# Designing a minibinder against a cyanobacterial Rpn family protein

A proline flanked by hydrophobic side chains marks this helical site on an Rpn family recombination-promoting nuclease/putative transposase from Cyanophyceae. The starting binder, 77 residues long, laid its second helix across that proline, with its first and third helices at the edges of the site.

Target sequence, possibly a single domain: MAYDNICKYLAEEYPSEFFHWLLGEEPRDIQVLKTELSAEPIQADALSLLQSTNQILHLEFQTLPPSEPPLPFRMLDYWVRLHRKYRCPIEQVVIFLKSTSSDLVFNNEFRDINTWHRYRIIRLWEQDPQPLLANRALLPLATLARSNRPNLLLEQVVAEVDRSDAARSWGFPP

Starting binder: EEEEEIPEFVEEAIEEALEEGESDLLVFVYAILKQLEREAEEEEPETEEEREDNREYRRKIRYLIREFLEEYRRRRQ

Backbone model:
Amino acid sequence: MAYDNICKYLAEEYPSEFFHWLLGEEPRDIQVLKTELSAEPIQADALSLLQSTNQILHLEFQTLPPSEPPLPFRMLDYWVRLHRKYRCPIEQVVIFLKSTSSDLVFNNEFRDINTWHRYRIIRLWEQDPQPLLANRALLPLATLARSNRPNLLLEQVVAEVDRSDAARSWGFPP
Amino acid sequence: EEEEEIPEFVEEAIEEALEEGESDLLVFVYAILKQLEREAEEEEPETEEEREDNREYRRKIRYLIREFLEEYRRRRQ
């Protein structure tokens, strides 16, 4: 719950870093879209729309898997609305933030008669922390990454946060 | 004209982390507070009122940063 909106905030403050992390790209001019997508209000939890020249990255941050309408349906719904409005490629990534027993964190599709919509999912607790630790904007997310020694990972995040401050000179070299 | 404030969803995370949160939530929020501090330090306020608001905001964030680091170290014991 606390994580979802903060991750949305981070993606919208540091969109290039999320593009790099998730797509391996470094576009220079990313717009954060604040577009209302629903003809009927849907209480979207934490989604971000990051538009580059070539595509839109649609991010969904989820801590609690059960939701209404069900997430797979919402991903299709948003894809249709985004495609109608922007007519460009749309990369969809759902990021599950905390480990859970729910099988819903493995579901990457909405499937029905004549319809098969798929999207990418990331279970953050399965991800290598090193790419996150290497990028100061993503340091908060590194606390949620894979680790055989979680307490050491947390100490490393604190050290990286502190080191970034120590390296920042405010324009005053020693 | 709006004063600088910590977003409500961050304030909720602060309360959760300090009251019942696990160490990962503490460190997560610590990292967020440091980013808010950095953003506030990089602002260029144009009026004296904006400069005073920025100073008060930075003091509040720095107090919370200290509190979180102390709590994290305490829980590590």
């Amino acid at each position: 719950m606390a994580y979802d909106n903060i991750c949305k905030y981070l993606a919208e403050e540091y969109p290039s870093e999320f593009f790099h992390w998730l797509l391996g790209e470094e576009p220079r001019d990313i717009q954060v879209l604040k577009t209302e997508l629903s003809a009927e209000p849907i209480q979207a939890d934490a989604l971000s729309l990051l538009q580059s020249t070539n595509q839109i990255l649609h991010l969904e941050f989820q801590t609690l898997p059960p939701s209404e309408p069900p997430l797979p349906f919402r991903m299709l719904d948003y894809w249709v609305r985004l495609h109608r409005k922007y007519r460009c490629p749309i990369e969809q990534v759902v990021i599950f933030l905390k480990s859970t027993s729910s099988d819903l964190v493995f579901n990457n599709e909405f499937r029905d008669i004549n319809t098969w919509h798929r999207y990418r999912i990331i279970r953050l607790w399965e991800q290598d922390p090193q790419p996150l630790l290497a990028n100061r904007a993503l340091l908060p997310l590194a606390t949620l990454a894979r680790s055989n020694r979680p307490n050491l990972l947390l100490e490393q995040v604190v050290a990286e946060v502190d080191r970034s401050d120590a390296a920042r000179s405010w324009g005053f070299p020693p | 004209e709006e004063e600088e404030e910590i977003p409500e969803f961050v304030e909720e995370a602060i309360e959760e982390a300090l009251e019942e949160g696990e160490s990962d939530l503490l460190v997560f929020v610590y990292a967020i507070l440091k980013q808010l501090e950095r953003e506030a330090e990089e602002e260029e306020p144009e009026t004296e009122e904006e400069r005073e608001d920025n100073r008060e905001y930075r003091r509040k964030i720095r107090y919370l940063i200290r509190e979180f680091l102390e709590e994290y170290r305490r829980r590590r014991q």

All structures and outcomes were computed rather than measured, with the effect of each sequence change judged from the predicted interface. Each trial began from the best design so far and was compared with it. Replacements always refer to the binder, and the partners they touch belong to the target.

## The central helix and its flanks

Trial 1, F9M+Y30K+K34D+E39N, gave a large predicted loss. The variant could not be placed reliably, so its contacts are unknown. Originally, binder K34 formed a salt bridge with target D165, and Y30 hydrogen-bonded to target D162. An aspartate at 34 may have repelled this acidic patch.

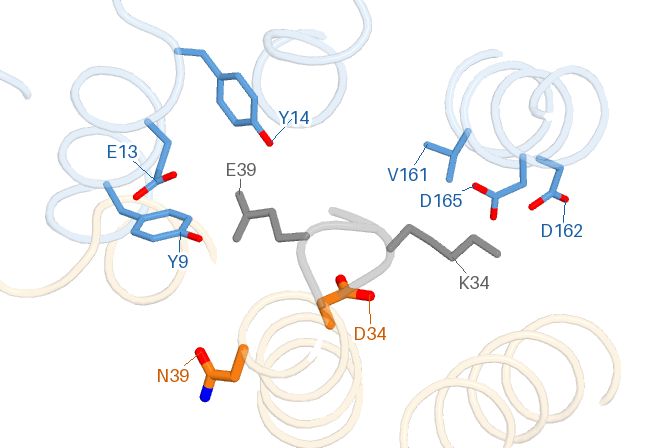
E39N and K34D laid onto the earlier pose near target Y9, Y14 and D165, with old side chains gray, new ones orange and target residues blue. The close-ups each come from a single predicted structure, whose polar contacts are dashed; the text counts only contacts that most of the models share.

Trial 2, L25M+V27S+A31L+I32M, also produced a large predicted loss. Binder V27 had nestled among target T143, L154, V157 and V158, whereas the small, polar serine reached only T143 and L154. M32 kept target I6 but lost L10 and P140, and the binder shifted. Thinner hydrophobic packing probably outweighed the new contacts of L31 with T143 and V157.

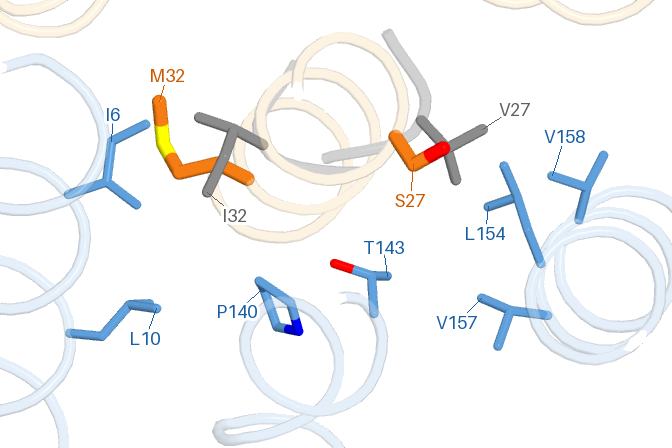
V27S and I32M with target I6, L10, P140, T143, L154, V157 and V158.

In trial 3, F9Y+Y30F+Y72R+R76F led to a large predicted loss. Binder Y72 and R76 had held target E155 through a hydrogen bond and a salt bridge. Their replacements found no stable partner, and the binder adopted another pose, with F30 against target W170. Losing the third helix's hold may have contributed.

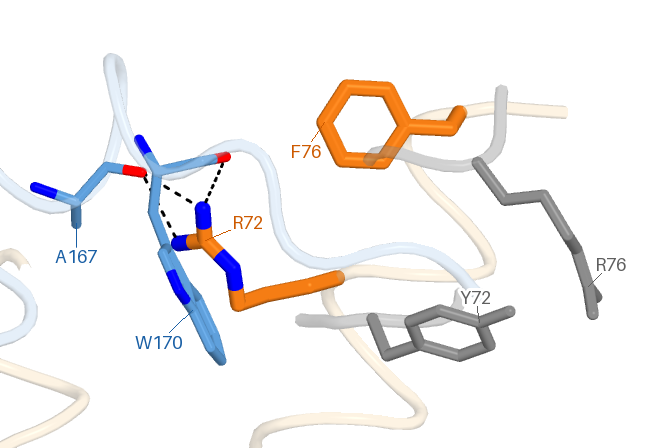
Y72R and R76F near target A167 and W170, with the old binder laid onto the new pose.

Trial 4, F9D+A31R+I32M+R38E, brought a large predicted loss. Binder F9 had rested on target N5, I6 and Y9, and R38 had paired with D165; neither acidic replacement kept a lasting contact. R31 lay against target I6 instead of P140, while M32 traded L10 for L144. With the whole pose changed, these contacts said little about any single replacement.

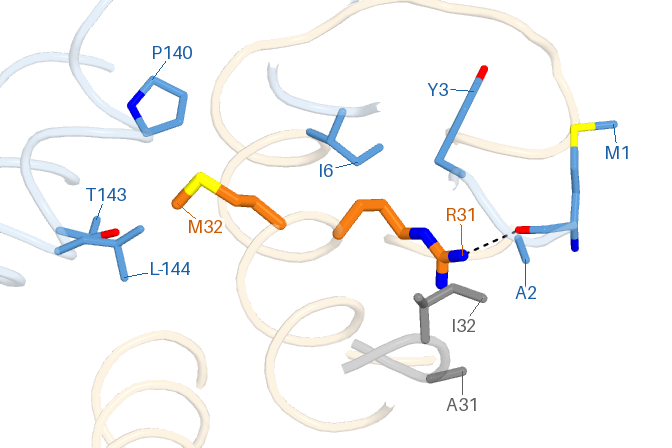
I32M and A31R near target I6, P140 and L144, with the old binder laid onto the new pose.

For trial 5, Q35E+L36Y+E42D+Y72N, the result was a large predicted loss. Binder Q35 had hydrogen-bonded to the backbone of target R136 and A137. Glutamate, which cannot donate such bonds, formed a salt bridge with R136 and a hydrogen bond with Y14 instead. Positions 36 and 42 kept their partners, but N72 left target L154 and E155, another plausible cost.

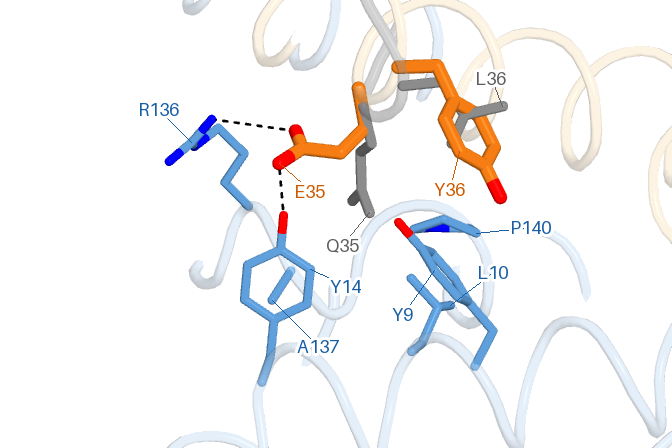
Q35E and L36Y with target Y9, Y14, R136 and A137.

## The surface around target L154 and P140

Trial 6, V27Y+Q35V, gave a predicted loss. The tyrosine, apparently too bulky for the valine's niche, reached toward target P150 and N151 while retaining L154. V35 touched target R136 and P140 but could not supply the glutamine's hydrogen bonds. The binder slid, breaking the salt bridge between its D24 and target K98.

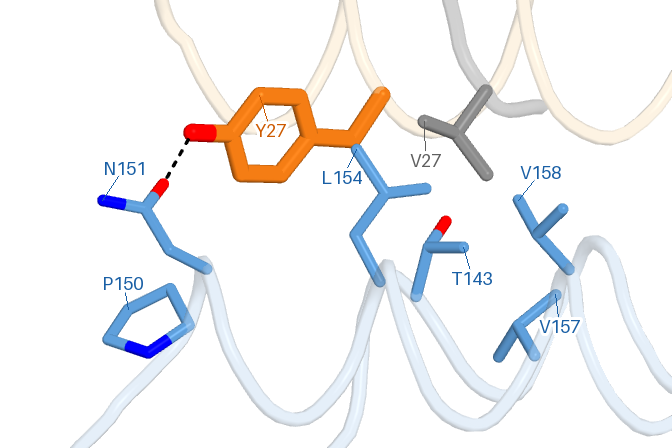
V27Y with target T143, P150, N151, L154, V157 and V158.

A large predicted loss followed V27A+F28Y+Y30W+I32L in trial 7. Binder F28 had sat among target Y3, I6, C7 and P140. In the resulting new pose, Y28 hydrogen-bonded to target Y9, L32 exchanged L10 for L144, and A27 and W30 lost their hold. Shrinking one hydrophobic side chain while enlarging its neighbours may have spoiled the fit.

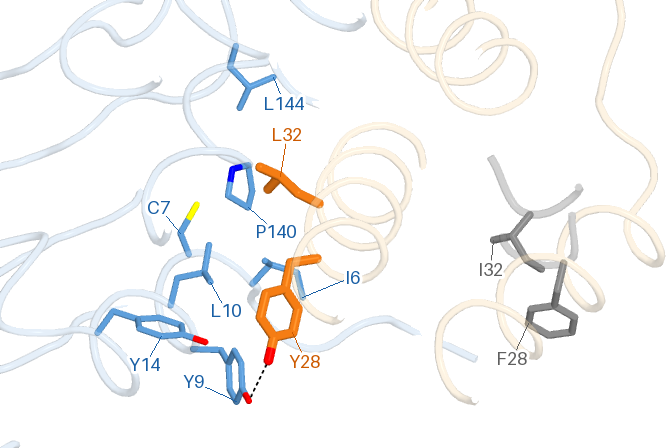
F28Y and I32L near target I6, Y9, L10, P140 and L144, with the old binder laid onto the new pose.

Trial 8, I6L+S23P+D24Q+Y30L, gave a predicted gain and became the best design so far. Binder Q24 replaced the salt bridge to target K98 with a hydrogen bond, added another to the T143 backbone, and lay against L144 as well as L154. A longer, neutral side chain plausibly suited this partly hydrophobic spot. L30 kept only target V161, L6 stayed off the interface, and P23 grazed L154, though proline can favor the start of a helix. No replacement was tested alone, and all four were carried forward.

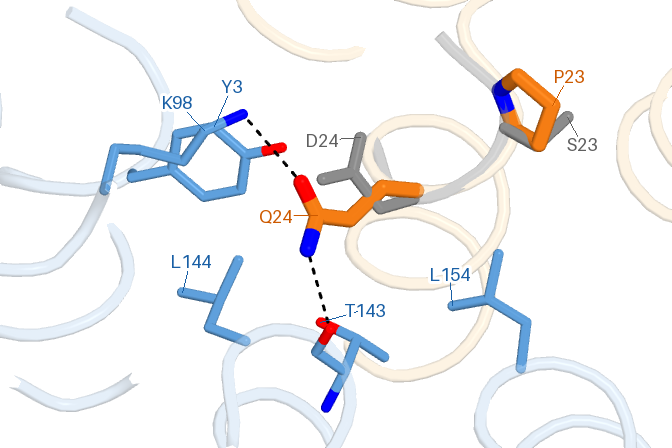
D24Q and S23P with target Y3, K98, T143, L144 and L154.

In trial 9, V27A+F28Y+E41A+R73W caused a large predicted loss. Binder A27 retained only target L154, and Y28 gave up C7 while hydrogen-bonding to the Y3 backbone. Salt bridges from binder E41 to target R168 and from R73 to D162 disappeared. W73 settled on target E155 and V158, possibly displacing binder Y72, which lost E155.

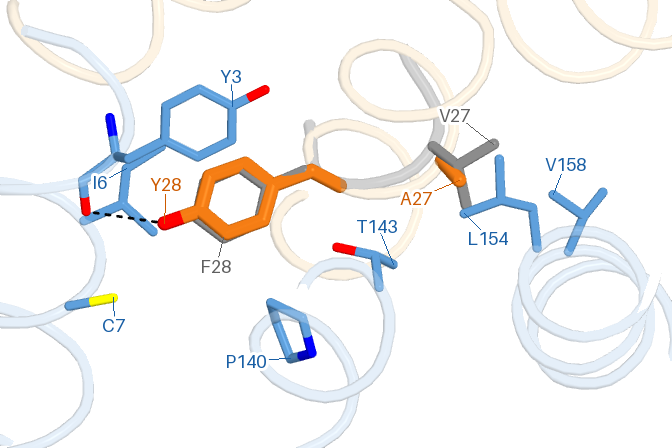
F28Y and V27A with target Y3, I6, C7, P140, T143, L154 and V158.

## The rim near target Y9 and the middle of the site

Trial 10, F9T+P23W+K34Y+E39F, ended in a predicted loss. Binder Y34 reached target L139 and S164 at the expense of the D165 salt bridge. F39 packed against target Y14, R136 and A137 but dropped the hydrogen bonds to Y9 and Y14, and W23 merely brushed L154. The added aromatic surface apparently did not compensate for T9 keeping only target N5 and binder Y72 losing L154 and E155.

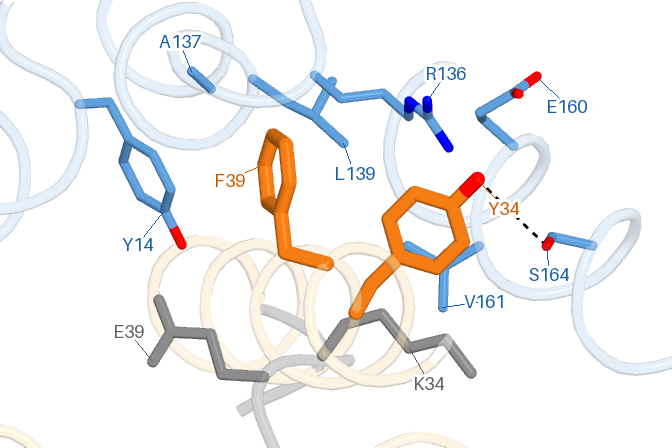
K34Y and E39F with target Y14, R136, A137, L139, V161 and S164.

With F9D+L25H+V27A+E41A, trial 11 showed a large predicted loss. Binder H25 still touched target Y3, as leucine had, but D9 kept only N5, A27 scarcely reached the valine's partners, and A41 lost R168. Several parts of the interface seem to have weakened together.

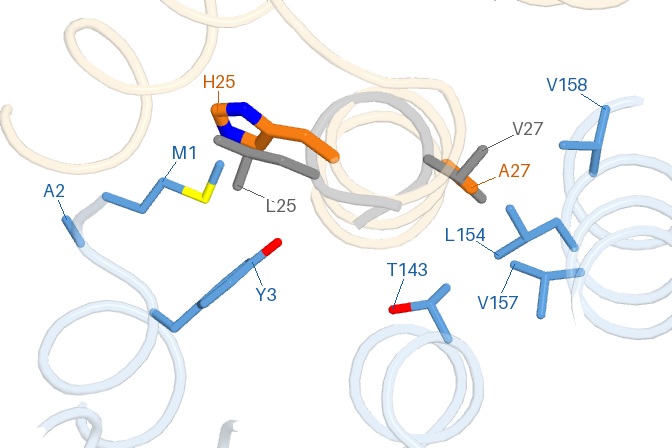
V27A and L25H with target Y3, T143, L154, V157 and V158.

Trial 12, V27A+E39D, resulted in a predicted loss. Binder A27 held only target L154, and nearby L30 lost V161. The shorter D39 kept the hydrogen bond to target Y14 but not to Y9. Alanine probably left the hydrophobic niche underfilled, although either replacement could have contributed.

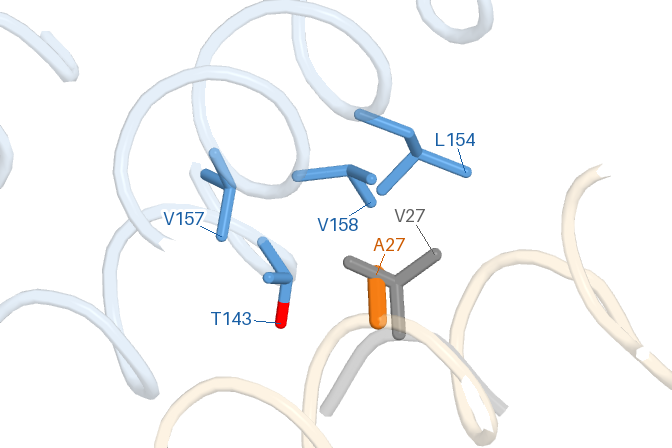
V27A with target T143, L154, V157 and V158.

From F9D+A31R in trial 13 came a large predicted loss. Binder R31 extended alanine's contact with target P140 to L139 and V157, while D9 gave up I6 and Y9. Either placing a charge among hydrophobic residues at 31 or removing the ring at 9 could have been costly.

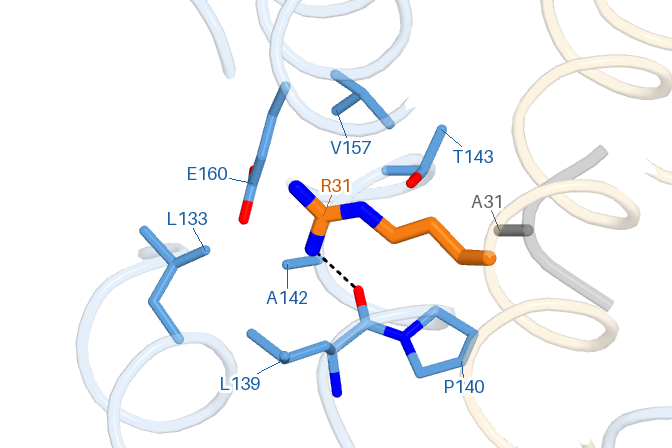
A31R with target L139, P140, T143 and V157.

Trial 14, R38E+E39D, left the prediction essentially unchanged and was not kept. Binder E38 turned a like-charge approach to target R136 into a salt bridge, while D39 again held Y14 without Y9. Unless these effects cancelled, E39D was tolerated, which pointed to V27A as the cost in trial 12.

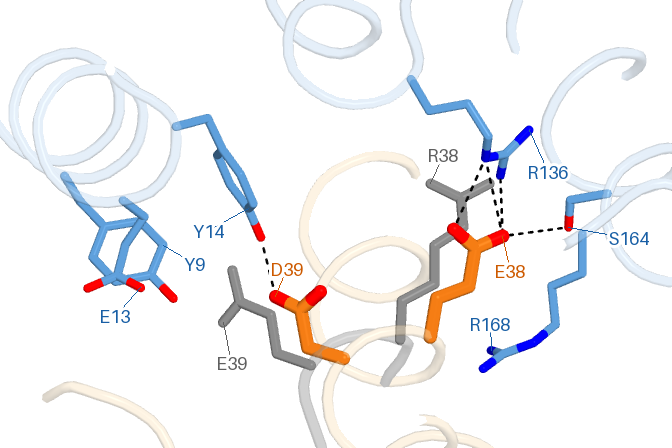
E39D and R38E with target Y9, E13, Y14 and R136.

Trial 15, A31R+I32M, produced a predicted gain, and both replacements were kept. Binder R31 lay along target L139, P140 and V157 and hydrogen-bonded to T143. Arginine can pack with its hydrocarbon stem while its tip makes polar contacts. M32 retained isoleucine's partners, target I6, L10 and P140, and added Y9. This pair had also appeared in trial 4, and A31R in trial 13, both times with F9D. The loss of binder F9 was therefore a likely cause of those outcomes, though neither A31R nor I32M could be credited alone here.

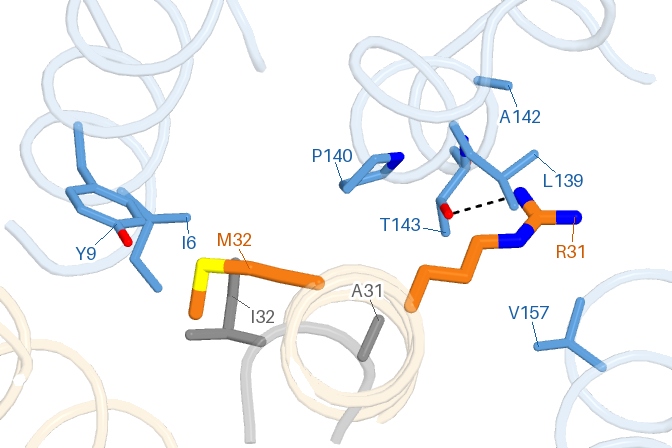
A31R and I32M with target I6, Y9, L139, P140, T143 and V157.

## The assembled interface

The best design overall came from trial 15 and carried I6L+S23P+D24Q+Y30L+A31R+I32M. It was a predicted gain over the start, with a confidently modelled interface.

Final binder: EEEEELPEFVEEAIEEALEEGEPQLLVFVLRMLKQLEREAEEEEPETEEEREDNREYRRKIRYLIREFLEEYRRRRQ

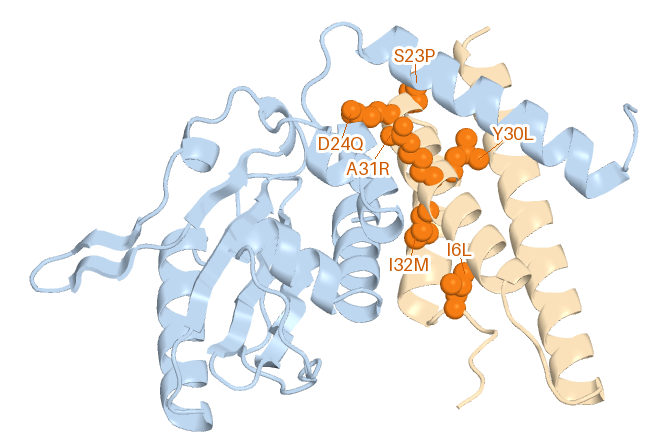
The final complex, with the target pale blue, the binder pale orange and side chains that differ from the start as orange spheres.

## What the target wants

The predictions favored a closely fitted hydrophobic face on the binder's second helix. That meant valine at 27 against target T143, L154 and V157, and phenylalanine at 28 among Y3, I6, C7 and P140. Long, flexible side chains around target P140, arginine at 31 and methionine at 32, were favored as a pair. Glutamine at 24, bridging target K98 and the T143 backbone, and leucine at 30 on V161 belonged to the other favored set.

At the edges, the better designs kept binder F9 against target Y9, Y72 and R76 on target E155, and salt bridges from E41 to target R168 and from R73 to D162. Binder positions 38 and 39 tolerated acidic replacements together.

The predictions argued most consistently against small or bulky replacements for binder V27 and against replacing F9, especially with aspartate. Variants with tyrosine at 28, or without Q35 or Y72, also fared poorly, though always alongside other changes.